The binder covered a patch of strands and adjoining loops on the RNA 2',3'-cyclic phosphodiesterase from Halobacillus. All structures and binding outcomes here were computed, not measured.

Target sequence: MGDHHYFIGIPLSNAMRDEFTALQQLLKQDMSYKNWTHPEDFHITVKFLGACANPVLETIKQQLMGYLWPQPFELSLGPADTFGKHEHPRVFHISVESSSALMMIHEGVEQICEQTGFVREKRKFSPHVTLAKKWIDGLSPLAAEEVDSRFMRRYLMDIDRFCLYRVHPQQSPKYEVVYEVRLPRGGGVGGTVN

The starting minibinder, which served as the first reference: MSKKLSREELIELLEERIEIRLDQFLKKVKSESIIAFAIRLYEYYAKELKSGGDPKEVIKEFEAYIDFYMDDFEEDPNE

## Trial 1

F68H+D71Y changed helix 3 of a binder that had no reliable placement, so the original contacts were unknown. These substitutions were predicted to impair binding. The variant was also unplaced, leaving the decline unexplained, and was dropped.

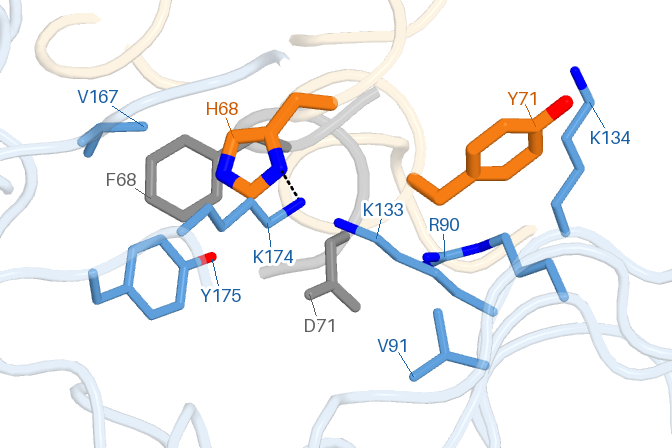
F68H+D71Y near target K133, K134 and Y175, with old side chains gray, new ones orange and target residues blue. Here and below, any dashes link polar atoms that lie close in one sampled model; the text counts only contacts that most of the models share.

## Trial 2

S31A+S33D replaced a loop serine and a helix 2 serine, neither with known contacts. The variant ranked alongside the reference in predicted binding and was not kept. A31 grazed target R123. D33 formed a salt bridge with R123 but sat near target E121, so attraction and repulsion may have cancelled.

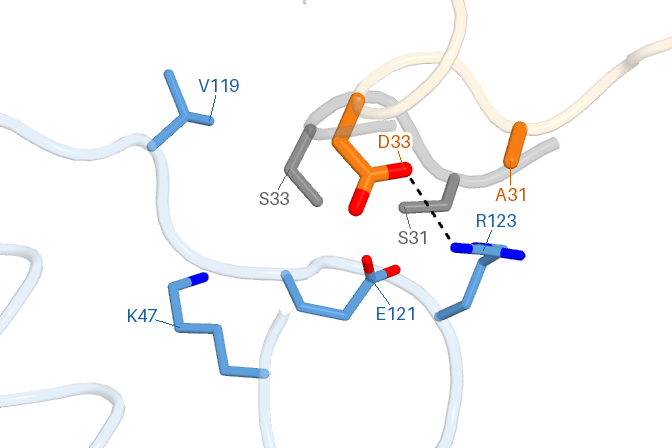
S31A+S33D near target E121 and R123.

## Trial 3

R21Y+I34L altered helices 1 and 2, at positions without established contacts. Afterwards, the binder was expected to bind about as tightly as the reference. Its placement remained uncertain, and the reference stayed.

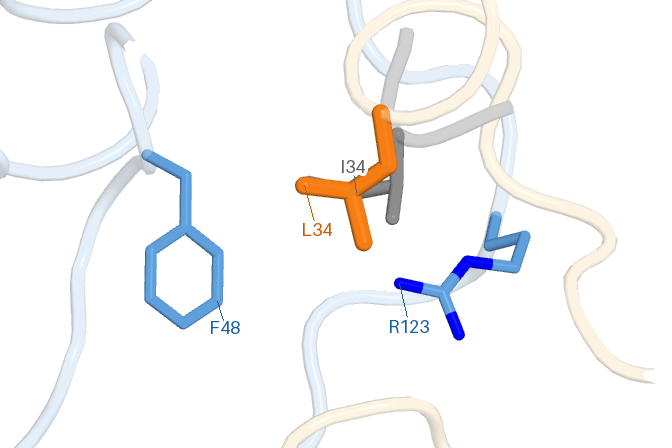
I34L near target F48 and R123.

## Trial 4

K30M+L41V+E74R+E75T changed two loops and helices 2 and 3, again without known contacts. Predicted engagement of the target waned. No dependable pose emerged to explain why, and the substitutions were discarded.

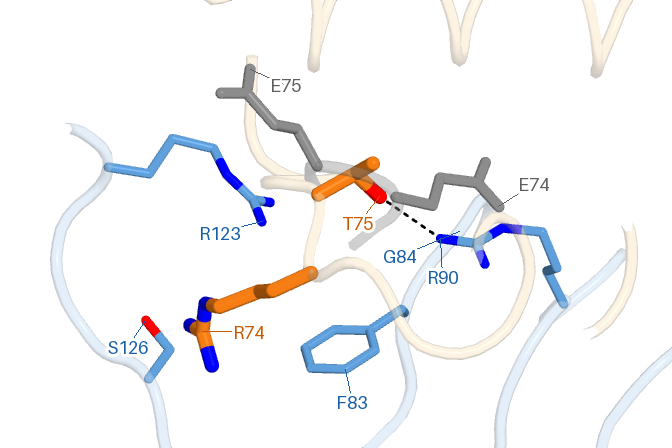
E74R+E75T near target F83, R90 and R123.

## Trial 5

S33A+F68E changed helices 2 and 3 of the still unplaced reference. The pair improved predicted binding and was carried forward. A33 rested against target V119 and E121. E68 formed salt bridges with target K133 and K174 and hydrogen bonds with K133 and Y175. An acid plausibly suited these lysines, while alanine avoided the repulsion seen with D33.

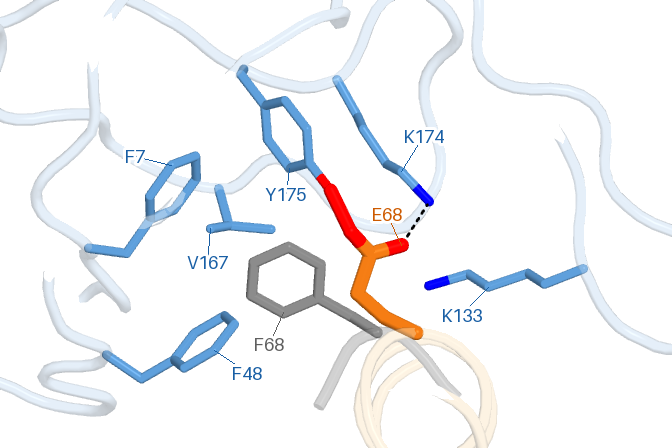
F68E near target K133, K174 and Y175.

## Trial 6

F37M+D67E+D72N replaced F37, which lay against target F48, L49 and G50; D67, paired with target K134; and D72, bonded to target T130 and K133. The variant ranked above the reference in predicted binding and replaced it.

M37 and E67 kept their predecessors' partners, while N72 moved against target F48. The pose shifted: binder Y69 reached target H5 and G50, D71 took over the K133 salt bridge from E68, and E61 left target P169. The gain may have reflected this overall reseating.

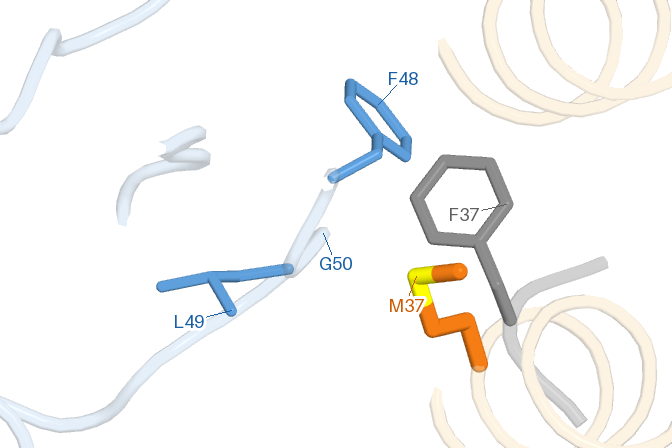
F37M beside target F48, L49 and G50.

## Trial 7

Y44N+Y65M removed two tyrosines: Y44 had hydrogen-bonded to the backbone of target G2, and Y65 had touched target H5 and P169. The binder was then expected to bind more tightly, and became the reference.

N44 hydrogen-bonded to target H5 and the D3 backbone, and M65 added target V167. Binder R40 gained a bond to the target L49 backbone, and E61 reached target P169 and Q170. Smaller side chains may have let both helices settle closer.

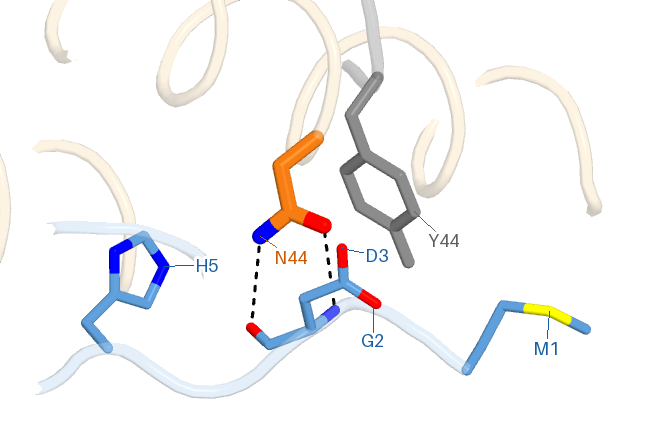
Y44N beside target G2, D3 and H5.

## Trial 8

E32S+I34L+R40L+E68Y altered four interface positions. E32 had paired with target K122, I34 had brushed target E121 and R123, R40 had bonded to the target backbone at L49 and A51, and E68 had engaged target K174 and Y175. Predicted engagement waned sharply, and the reference stayed. The variant could not be placed reliably. Losing several polar anchors together was a plausible cause.

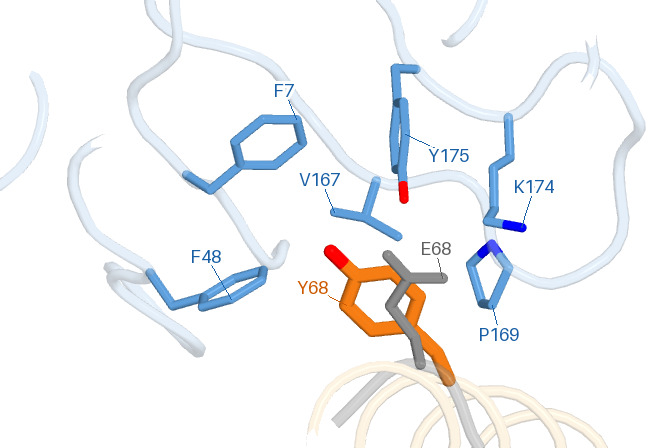
E68Y near target V167, K174 and Y175.

## Trial 9

M65I+E67Y replaced the helix 3 methionine lying against target H5, V167 and P169, and the glutamate paired with target K134. The substitutions greatly impaired predicted binding and were dropped.

I65 kept the same neighbours, but Y67 only skimmed K134. Binder E61 lost target P169 and Q170, and Y69 lost its packing with H5. The missing salt bridge or isoleucine's branched shape may have unsettled the helix.

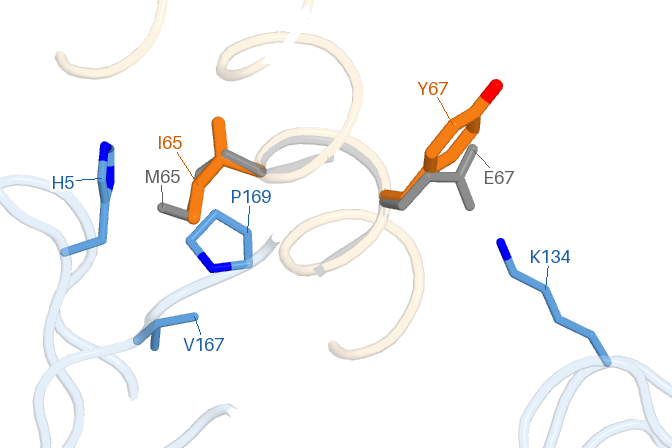
M65I+E67Y beside target H5, K134, V167 and P169.

## Trial 10

R40Y+Y69Q changed R40, which held the target backbone and touched F118, and Y69, which hydrogen-bonded to target H5 and A51 and lay against F48 and G50. The variant ranked far below the reference in predicted binding and was set aside. Its pose was uncertain. Tyrosine probably could not reproduce arginine's backbone bonds, though Y69Q may also have contributed.

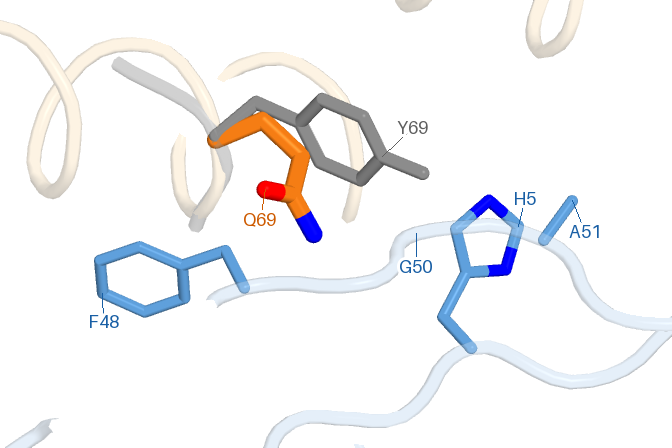
Y69Q near target H5, F48, G50 and A51.

## Trial 11

E48M+P77V replaced a helix 2 glutamate that grazed target G2 and a loop proline resting on target F83 and S126. Tighter binding was predicted, and both were kept. M48 made fuller contact with G2. V77 only brushed target R90 and R123, but binder E75 now met F83. Better packing at either end of the interface could have accounted for the gain.

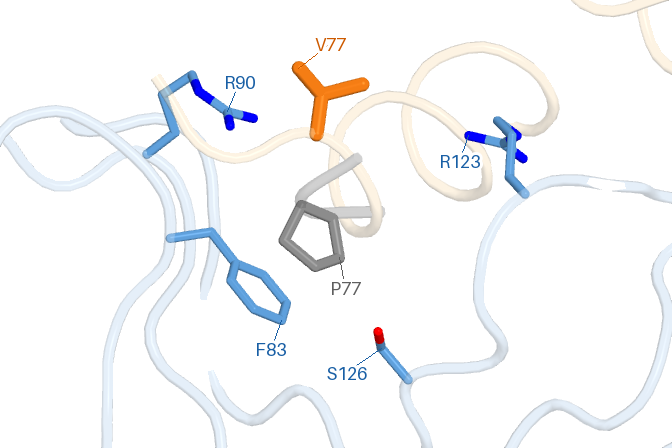
P77V near target F83, R90, R123 and S126.

## Trial 12

A36V+Y69K+E75Y changed A36, against target V119; Y69, bonded to target H5 and A51; and E75, hydrogen-bonded to target H128 and T130. Modelled engagement fell steeply, and the reference stood. No trustworthy pose remained. Crowding by valine, lysine's positive charge or the loss of E75's bonds could each have been responsible.

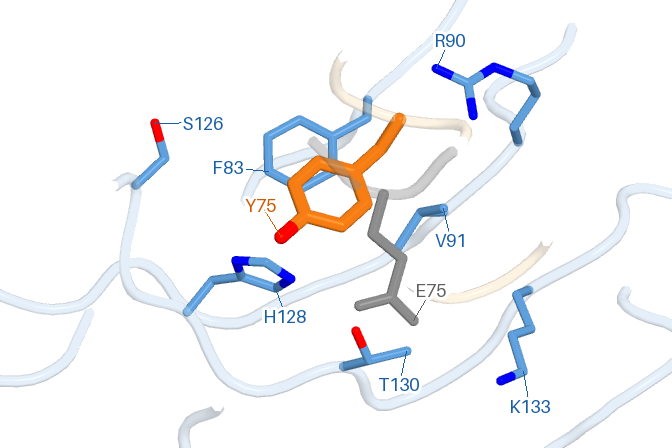
E75Y overlaid on the reference pose, near target F83, H128 and T130.

## Trial 13

R40F+E67W put aromatic rings in place of the arginine bonded to target L49 and A51 and the glutamate paired with target K134. The pair severely impaired predicted binding and was discarded. The binder lost its defined placement. As in earlier variants at these positions, the rings presumably could not replace the polar contacts.

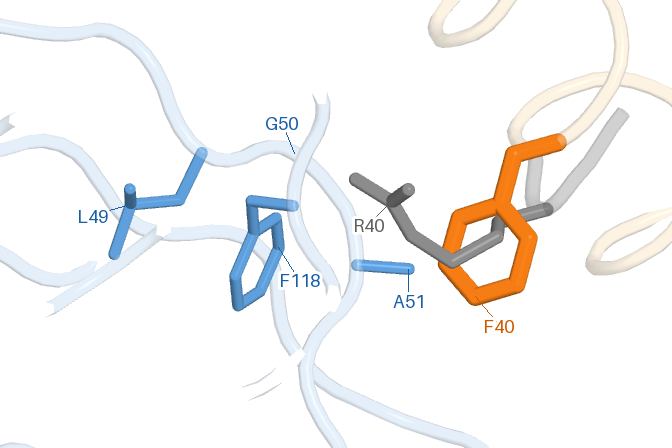
R40F near target L49, A51 and F118.

## Trial 14

E68T+E79Q changed E68, which touched target F48 and V167 and bonded to K174 and Y175, and E79, which had no lasting contact. The variant ranked level with the reference in predicted binding and was not adopted. T68 still met F48 and V167 and hydrogen-bonded to K174, while Q79 grazed target F83. The salt bridge at binder position 68 therefore seemed dispensable by this stage.

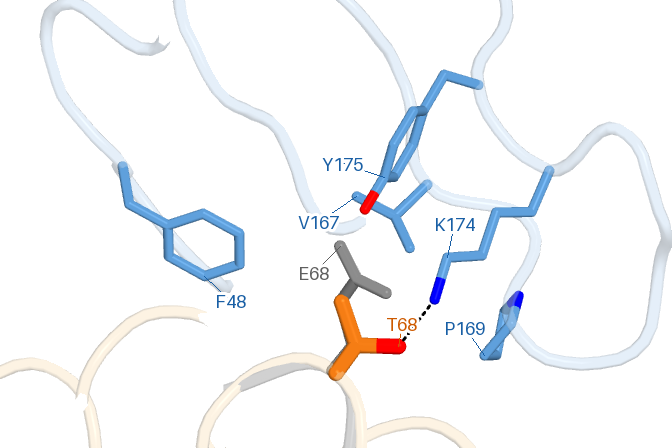
E68T beside target F48, V167 and K174.

## Trial 15

A33R+Y45Q altered helix 2, where A33 sat against target V119 and E121 and Y45 brushed target H5. Weaker binding was expected, so the reference was retained.

R33 paired with E121 but approached the positive target residues K47 and R123, and Q45 made no stable contact. Binder S31 lost E121 and R123, and A36 lost V119. Repulsion and bulk probably outweighed the new salt bridge.

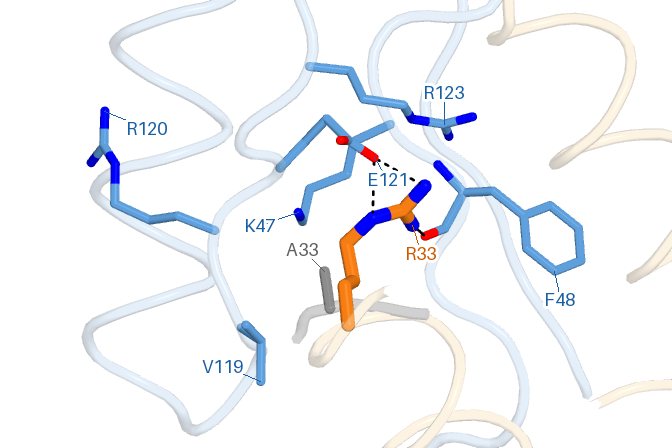
A33R among target K47, V119, E121 and R123.

## Trial 16

V29T+G53D+Y69E+E74L changed V29, which grazed target R123; G53, without a steady contact; Y69, against target H5, F48, G50 and A51; and E74, whose backbone bonded to target R90. Predicted engagement intensified, and the variant became the reference.

T29 had no lasting partner, D53 brushed target M1, E69 kept only H5, and L74 preserved the backbone bond. Binder L41 gained H5 and N72 bonded to target K133, which D71 no longer paired with. These exchanges did not clearly explain the gain, but showed that position 69 did not require tyrosine.

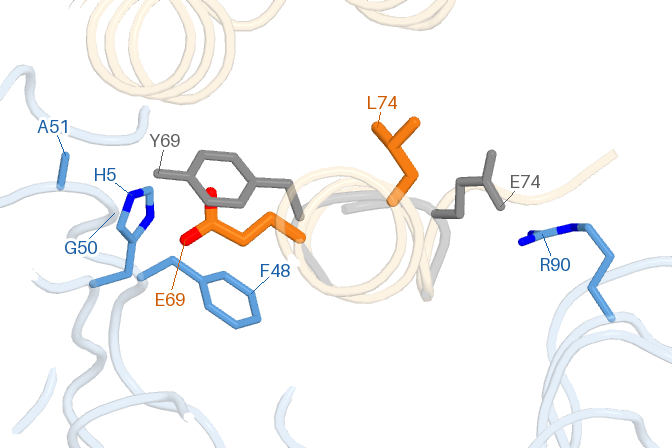
Y69E+E74L near target H5, F48, A51 and R90.

## What the target favored

The trial 16 design was the best overall, with a confidently modelled interface and far better predicted binding than the start.

Final sequence: MSKKLSREELIELLEERIEIRLDQFLKKTKSEAIIAMAIRLYENYAKMLKSGDDPKEVIKEFEAMIEEEMDNFLEDVNE

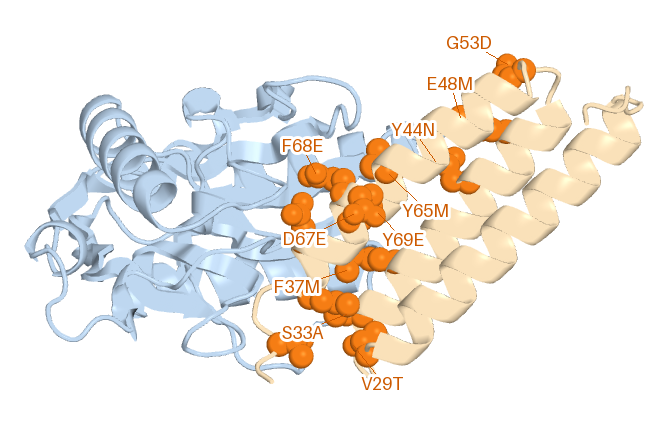
The final complex, with the target pale blue, the binder pale orange and side chains that differ from the start as orange spheres.

Every substitution was tested in company, so individual preferences remained inferences. On binder helix 2, the predictions favored alanines at 33 and 36 against target V119, methionine at 37 against F48 and L49, arginine at 40 for the L49 and A51 backbone, and asparagine at 44 for D3 and H5.

On helix 3 and the tail, they favored methionine at 65 against target H5, V167 and P169, an acid at 67 for K134, glutamate or threonine at 68 for K174, a hydrogen-bond partner for H5 at 69, and glutamate at 75 for H128, T130 and K133.

Charge at binder position 33 brought no predicted benefit on that mixed-charge surface. The main changes to avoid were those shared by the steepest predicted losses: replacing R40, E67, E68 or E75 with aromatic or other bulky hydrophobic side chains.